Reading the interface between a nanobody and a DUF4760 protein

The target is a DUF4760 domain-containing protein from Pseudomonadota, and the sequence shown may be just one domain of it.

Target sequence: MGTLIEFNQAYGFWVQTGAIIISIAVTGYFAQKAIVKNGKSAKDTLEHNHLMIRKRATIDILIQENQDKELVEAKRIVMALPGEASFIKYLEPNLCDDDNSKKEKECIRILLNRYEFVALGIKNGAFEEEIYKRLKYSDTMDIWAKAKPMIMELRRQKKRQTYYQEFEWLANRWEKNELTTNQPN

The site spans two stretches of the target. One runs from helical I88, K89 and L91 into a loop carrying E92 to L95. The other follows a helix through P149, M152, E153, R156, Q157 and K158.

The binder is a 122-residue nanobody with three binding loops, CDR1 to CDR3. Both chains are numbered sequentially, without an antibody numbering scheme.

Starting binder: QVQLQESGGGLVQAGGSLRLSCAASGSLSNLDNEGWYRQAPGKEREFVATIFVSGSTYYADSVKGRFTISRDNAKNTVYLQMNSLKPEDTAVYYCAVTIDEDPDSDDYKTYWGQGTQVTVSS

The two are predicted to dock like this:
């Protein structure tokens, strides 16, 4: 009688103890999985939000470009210049002293300042580079090629090595990483 | 003050070549560019070519591909190599040196040579 009761009590104790240990382990396992899952979900949400902010900001500056009458007019004038013309001639004061040449020079300055602004925004992660690149790659690289001799000479003349350095950074970056085609696969 | 002396002008037949030289003396501090202009009788002075201190060049459309501007920094001399000359190139050619006297205010001073005659016979 006493030996059987003691055996049943000991057996019941070890079964309950084992069940409690398994329950704690199972609970700890699922608690740990939930903590890891919640941390990953929060990170994914933050990264998605940052991406959407950059995309929206990039679309907003593209819409703003179409609404900015001064920029639209400057772009029209600069794009009407001879296709192979270097911009460096606008730094020769005896050649470009008439009102039309001064207007053309000002339009070039407006356009270059726009590229400098966009390049800085891309560099600092405020704008989505791939969206801007897919829309503006050819125009940006064409303008850089025409402007580079003028910019280098302007830096020397004004002793300001920082003039248009963000535009240069972007152009150099895109020269190394050209626009790729959309691959179907 | 900057003093300019052109040389190398003369008479040449069409299709020929000449090389103009412009030797500069005096202070060339803050040099912006050096160039060539020309003036035919009864016409306004027209731009021919310029070279900036950086080495970048710019040419009038009428001479592009035929004329080459270059600079020898050791001699403070600018050259205009004129090839495939045409009677229309007949003019007095003036060397010009432009100095940026105040980089903060775009205050430029241009010094002109006395000119050298180039005559291209047909």
């Amino acid at each position: 009688m006493g030996t059987l009761i003691e055996f049943n009590q000991a057996y019941g104790f070890w079964v309950q103890t084992g069940a409690i240990i398994i329950s704690i382990a199972v609970t700890g396992y699922f608690a740990q999985k939930a903590i890891v899952k919640n941390g990953k979900s929060a990170k994914d949400t933050l990264e998605h939000n940052h991406l959407m902010i950059r995309k929206r900001a990039t679309i907003d500056i593209l819409i703003q470009e179409n609404q900015d009458k001064e920029l639209v007019e400057a772009k029209r004038i600069v794009m009407a210049l001879p296709g192979e013309a270097s911009f460096i001639k606008y730094l020769e004061p005896n050649l470009c002293d008439d009102d039309n040449s001064k207007k053309e020079k000002e339009c070039i300055r407006i356009l270059l300042n726009r590229y400098e602004f966009v390049a800085l925004g891309i560099k600092n992660g405020a704008f989505e580079e791939e969206i801007y690149k897919r829309l503006k790659y050819s125009d940006t690289m064409d303008i850089w090629a025409k402007a580079k001799p003028m910019i280098m000479e302007l830096r020397r003349q004004k002793k300001r090595q920082t003039y248009y350095q963000e535009f240069e950074w972007l152009a150099n970056r895109w020269e190394k990483n050209e626009l790729t085609t959309n691959q179907p696969n | 003050q900057v003093q300019l002396q052109e040389s190398g002008g003369g008479l040449v037949q069409a299709g020929g070549s000449l090389r103009l030289s412009c030797a500069a003396s005096g202070s060339l501090s803050n040099l912006d560019n050096e160039g060539w202009y020309r003036q035919a009788p009864g016409k306004e002075r027209e731009f021919v070519a310029t070279i900036f201190v950086s080495g970048s060049t710019y040419y009038a459309d009428s001479v592009k591909g035929r004329f080459t501007i270059s600079r020898d920094n050791a001699k403070n001399t600018v050259y205009l190599q004129m090839n495939s000359l045409k009677p229309e190139d007949t003019a007095v050619y003036y060397c010009a040196v432009t100095i940026d006297e105040d980089p903060d205010s775009d205050d430029y001073k241009t010094y002109w040579g006395q000119g050298t005659q180039v005559t291209v016979s047909s």

None of these binders has been made or tested, so every structure and binding effect is computed. All mutations are in the binder, and each variant is built on and compared with the working design, the best one so far.

In CDR3, P103 makes a backbone hydrogen bond to the target's K158. Would the P103S variant be predicted to bind more weakly or more strongly?

Result: Probably neither, and the working design stays. Serine makes the same backbone bond, which evidently does not depend on the proline ring.

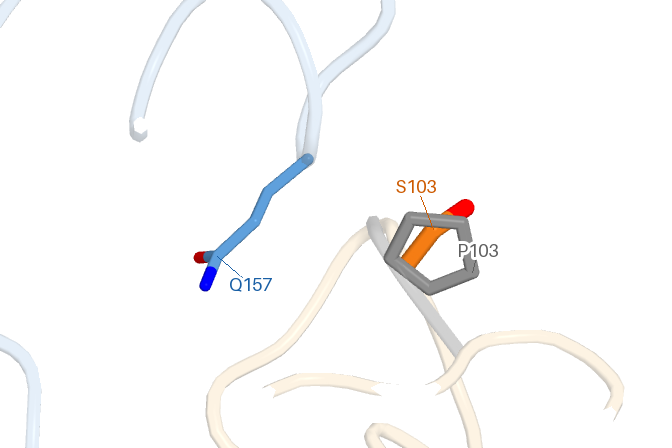
P103S near the target's Q157, with the old side chain in gray, the new one in orange and target residues in blue. In every panel, a dashed line is a polar contact in that particular model; the text goes by what most predictions agree on, which may be fewer bonds.

S56, in CDR2, only grazes the target's I88 and P149. Does S56Y weaken or strengthen the modelled grip?

Result: It strengthens it, and Y56 enters the working design. Tyrosine lies against the target's I88, P149 and M152. Its ring probably covers a nonpolar patch that serine is too short to fill.

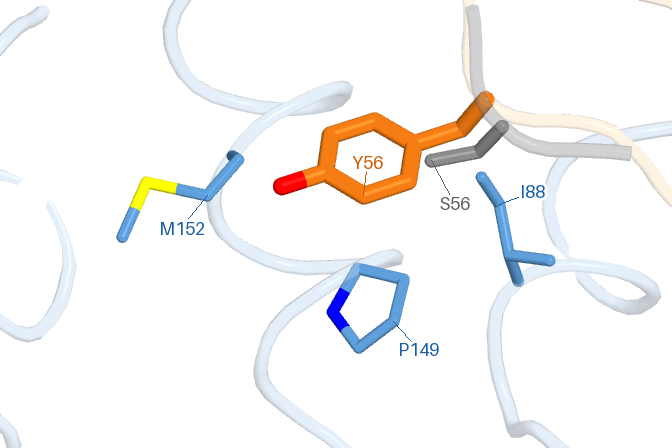
S56Y with the target's I88, P149 and M152.

Nearby in CDR2, Y58 rests on the target's I88, K89 and L95. True or false: Y58N improves predicted binding.

Result: False; it is predicted to be far weaker, and Y58 stays. The variant has no reliable placement on the target. A short, polar amide likely cannot replace a ring spanning two nonpolar side chains and the stem of a lysine.

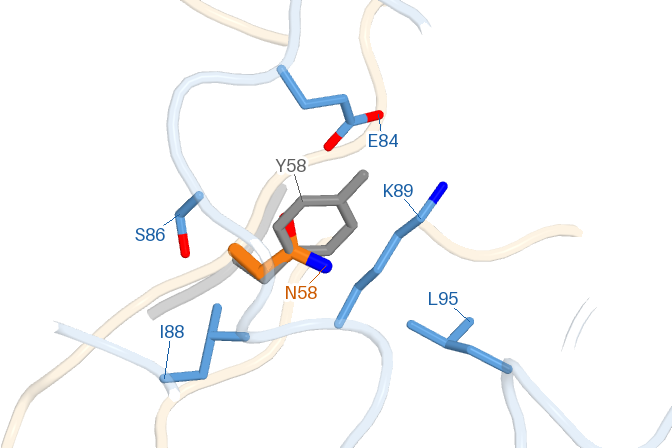
Y58N with the target's E84, S86, I88, K89 and L95.

F52, also in CDR2, contacts the target's I88, L91, E92 and E153. If F52V went in, would the modelled complex be more or less stable?

Result: Much less stable, so F52 remains. No convincing binding position emerges. Valine is still hydrophobic, but probably too small to bridge the two stretches of the site.

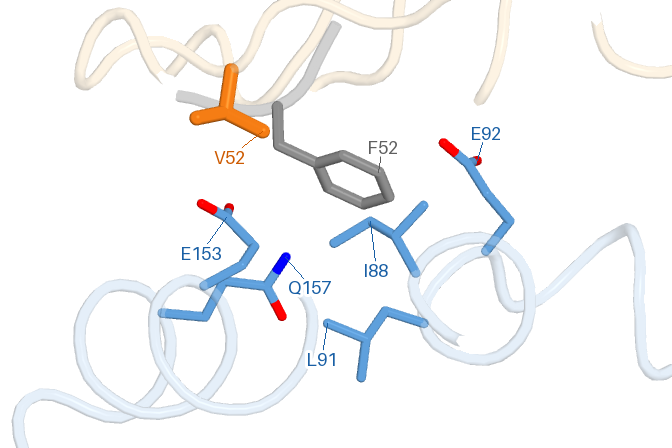
F52V with the target's I88, L91, E92, E153 and Q157.

Y58T puts a small, branched side chain where tyrosine meets the target's I88, K89 and L95. Is this variant expected to bind better or worse?

Result: Far worse by prediction, and it is set aside. Threonine reaches only K89. The binder's D32 gains a salt bridge to the target's R156, while its S54 loses a backbone hydrogen bond to the target's E153. Uncovering I88 and L95 is the likely main cost.

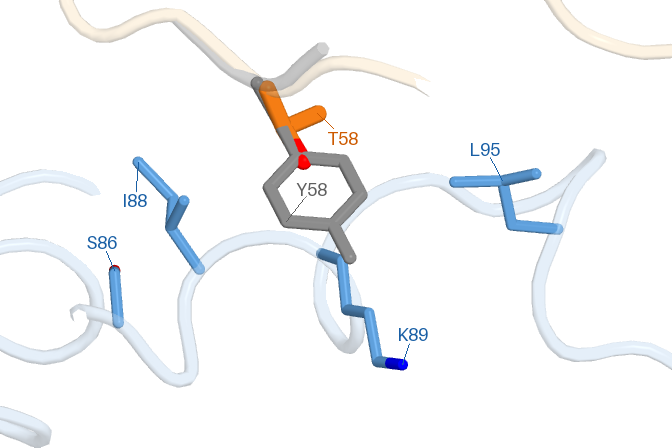
Y58T with the target's S86, I88, K89 and L95.

T50, in CDR2, sits against the target's E92. Would predicted binding be better or worse after T50H?

Result: Much worse, so T50 is kept. Histidine still touches E92, but the binder's N33 and F52 lose their packing against it, and framework Y37 loses its hydrogen bond to it. New contacts from the binder's D32 to the target's R156 and Q157 do not compensate. The larger ring probably crowds the space around the glutamate.

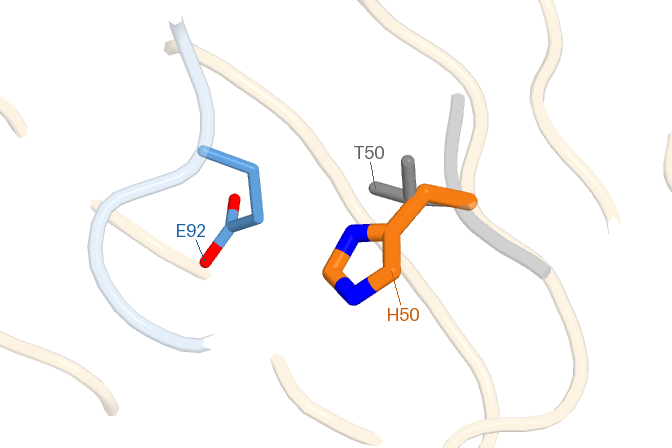
T50H with the target's E92.

Neither E101 nor K109, both in CDR3, holds a lasting contact with the target. Would E101L+K109E be predicted to bind more weakly or more strongly?

Result: The two designs come out roughly equal, and the pair is not adopted. The new residues also stay clear of the target, which probably explains why their altered charges matter so little.

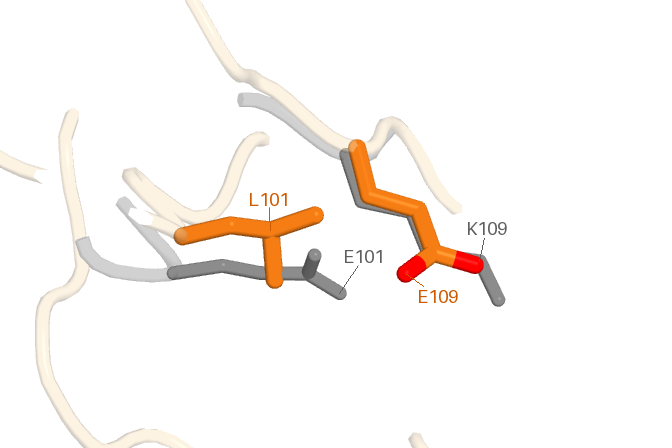
E101L+K109E, with no target residue close enough to draw.

F52M places a flexible chain where the ring meets the target's I88, L91, E92 and E153. Does it weaken or strengthen the modelled grip?

Result: It weakens it, and phenylalanine stays. Methionine keeps three of those partners but misses E92, and the binder's N33 stops packing there too. The binder's D32 rearranges against the target's Q157, and its Y37 picks up the target's N94. Nonpolar length seems to replace a flat ring only in part.

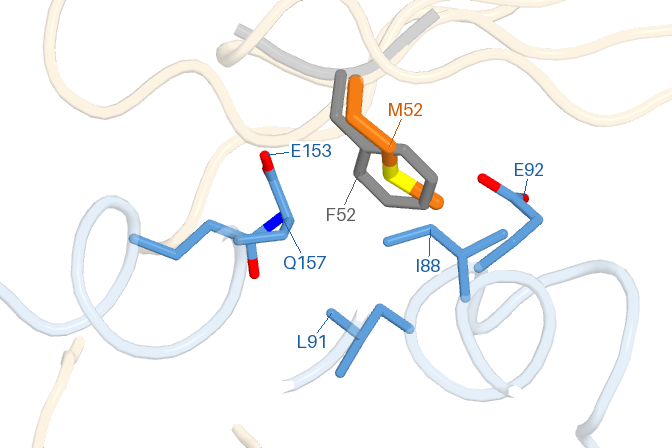
F52M with the target's I88, L91, E92, E153 and Q157.

Y58R swaps the tyrosine lying on the target's I88, K89 and L95 for a long, positive side chain. True or false: this improves predicted binding.

Result: False; predicted binding falls sharply, and Y58 is retained. The model finds no dependable arrangement for the complex. Charge beside K89 may hurt, but the loss shared with asparagine and threonine points to the missing aromatic ring.

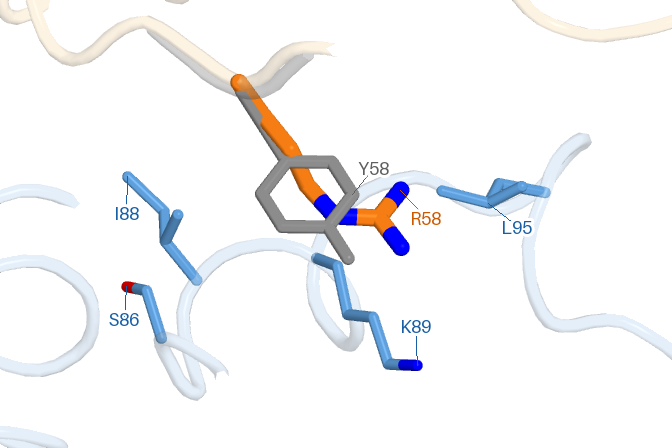
Y58R overlaid on the working design's pose, with the target's S86, I88, K89 and L95.

D32, in CDR1, hydrogen-bonds to the target's Q157 and lies close to its negatively charged E153. With D32N, would the modelled complex be more or less stable?

Result: More stable, and N32 joins Y56 in the working design. Asparagine has nearly the same shape and keeps the bond to Q157. The gain likely comes from removing the repulsion with E153.

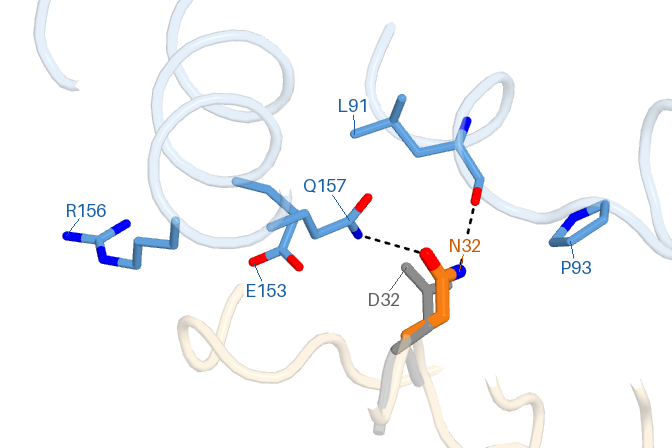
D32N with the target's L91, P93, E153, R156 and Q157.

N32 now bonds to the target's Q157, while T57 in CDR2 just brushes the target's I88. Is N32T+T57G expected to bind better or worse?

Result: Worse by prediction, and neither mutation is kept. T32 leans on Q157 without that hydrogen bond and makes a backbone bond to the target's R156; G57 still brushes I88. The binder's N33 and T50 lose packing on the target's E92, and its T98 loses a bond to the target's N94. The missing amide or glycine's flexibility could be responsible, but the pair cannot be separated.

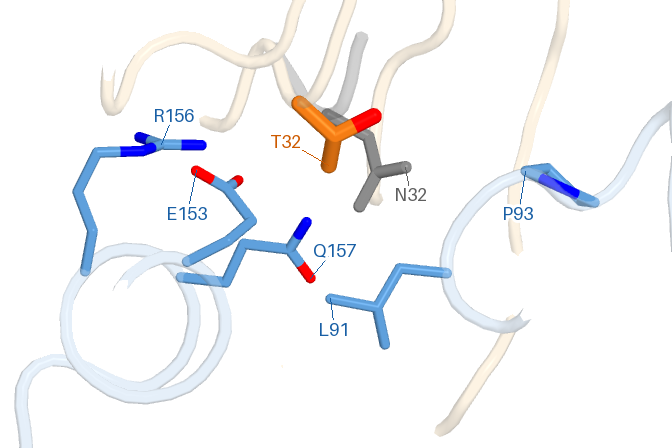
N32T with the target's L91, P93, E153, R156 and Q157.

S54, in CDR2, hydrogen-bonds to the target's E153 through both backbone and side chain, while D100 in CDR3 has no consistent partner. Would predicted binding be better or worse after S54L+D100R?

Result: Better, and both join the working design. L54 keeps the backbone bond and nestles against the target's M152, E153 and R156. R100 hydrogen-bonds to the target's Q157 and lies along Q157 and K158, despite sharing the lysine's charge. The binder's L31 and V53 add backbone bonds to R156 and E153 respectively, and its Y56 now reaches E153. Fuller coverage of this helix plausibly explains the gain, though neither mutation can be credited alone.

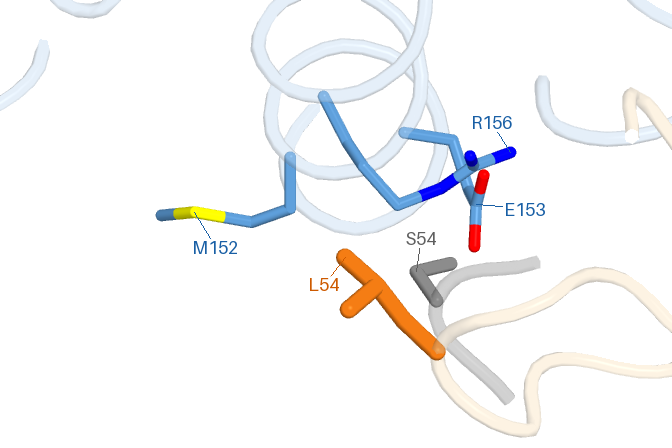
S54L with the target's M152, E153 and R156.

In this updated design, F52 still contacts the target's I88, L91, E92 and E153. Would F52V now be predicted to bind more weakly or more strongly?

Result: Far more weakly, and F52 stays. The binder shifts position, leaving valine in faint contact with the target's I53. The binder's N32 loses a backbone bond to the target's R156, and its N33 and Y37 lose contacts with the target's E92. The improvements elsewhere apparently cannot replace this anchor.

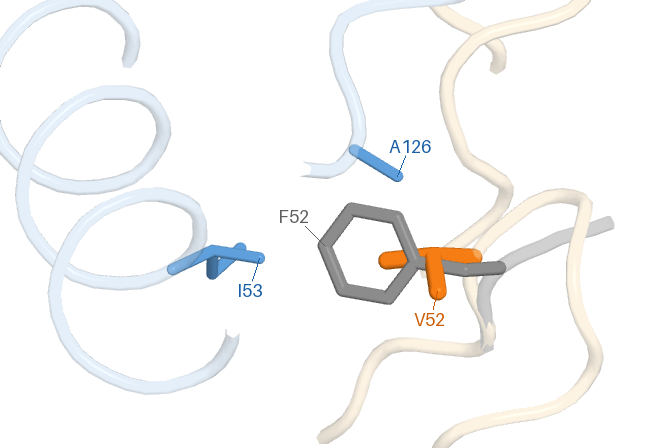
F52V with the old binder overlaid on the variant's pose, beside the target's I53 and A126.

S105, in CDR3, skims the target's K158. Does S105D weaken or strengthen the modelled grip?

Result: Neither; it is essentially unchanged, and S105 remains. Aspartate could in principle pair with lysine, but here it forms no steady contact.

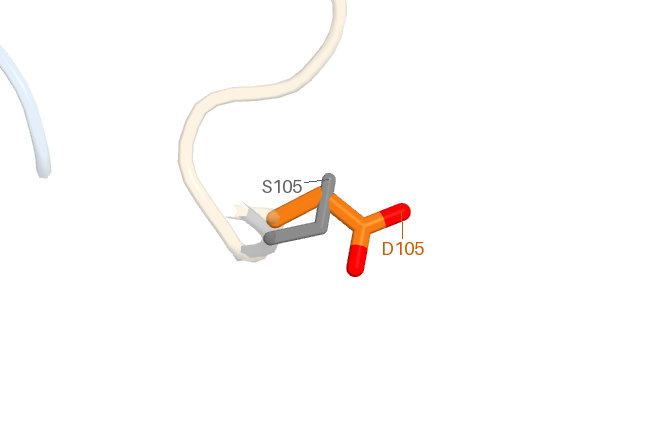
S105D, with no target residue near enough to show.

T110, in CDR3, hydrogen-bonds to the target's N94. True or false: T110S improves predicted binding.

Result: False; predicted binding is about the same, and T110 stays. Serine preserves the bond, suggesting that the hydroxyl matters more than the methyl. The binder's N33 and T50 lose packing on the target's E92, and its R100 on the target's K158, with no evident cost.

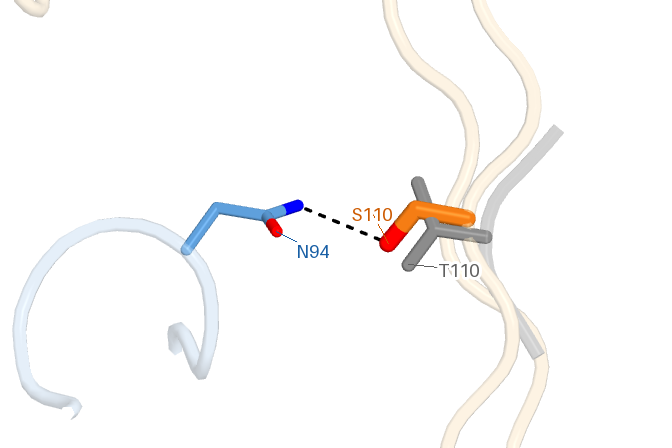
T110S with the target's N94.

F52H sets a smaller, polar ring against the target's I88, L91, E92 and E153, where phenylalanine sits. Would the modelled complex be more or less stable?

Result: Far less stable, and the working design stands. The variant settles into no trustworthy pose. Alongside valine and methionine, this suggests that the spot needs size, flatness and nonpolar character together.

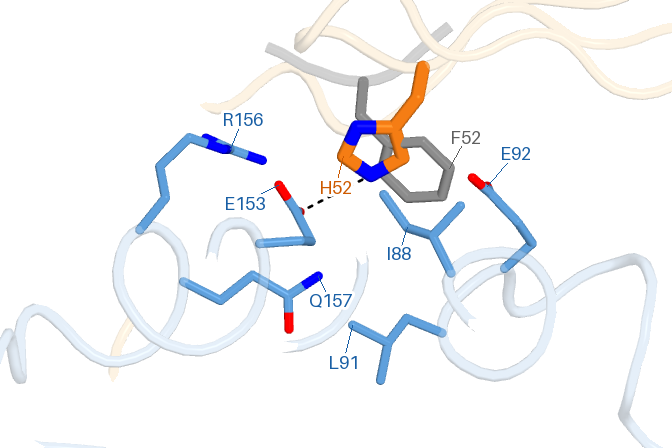
F52H with the target's I88, L91, E92, E153, R156 and Q157.

The best design overall carries D32N+S54L+S56Y+D100R. It is predicted to bind far better than the starting nanobody, and its interface is modelled with confidence.

Final binder: QVQLQESGGGLVQAGGSLRLSCAASGSLSNLNNEGWYRQAPGKEREFVATIFVLGYTYYADSVKGRFTISRDNAKNTVYLQMNSLKPEDTAVYYCAVTIREDPDSDDYKTYWGQGTQVTVSS

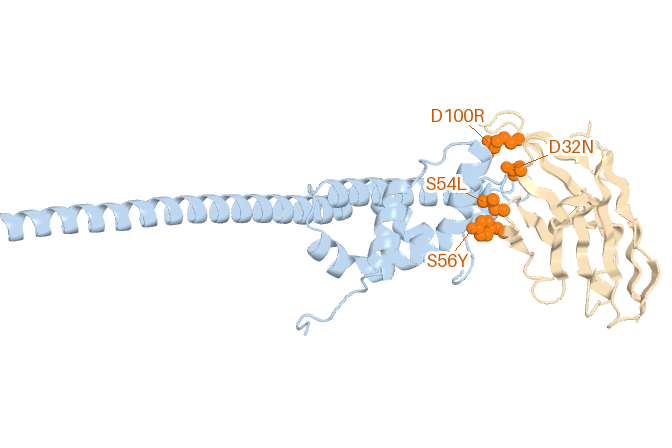
The final complex, with the target in pale blue, the binder in pale orange and side chains that differ from the start as orange spheres.

The predictions favor large aromatic side chains around the target's I88. The binder's F52 bridges to L91, E92 and E153, Y58 covers K89 and L95, and Y56 extends onto P149 and M152. Along the target's second helix, they favor a neutral amide at binder position 32 and, as a pair, leucine at 54 and arginine at 100. Beside the target's loop, they favor a compact T50, leaving room for the binder's N33 and Y37 to bond to E92, while either threonine or serine at 110 serves N94.

The models argue against giving up the rings at binder positions 52 and 58, adding bulk at 50, or leaving a negative charge at 32 beside the target's E153. The changes tried at 101, 103, 105 and 109 offer little predicted benefit.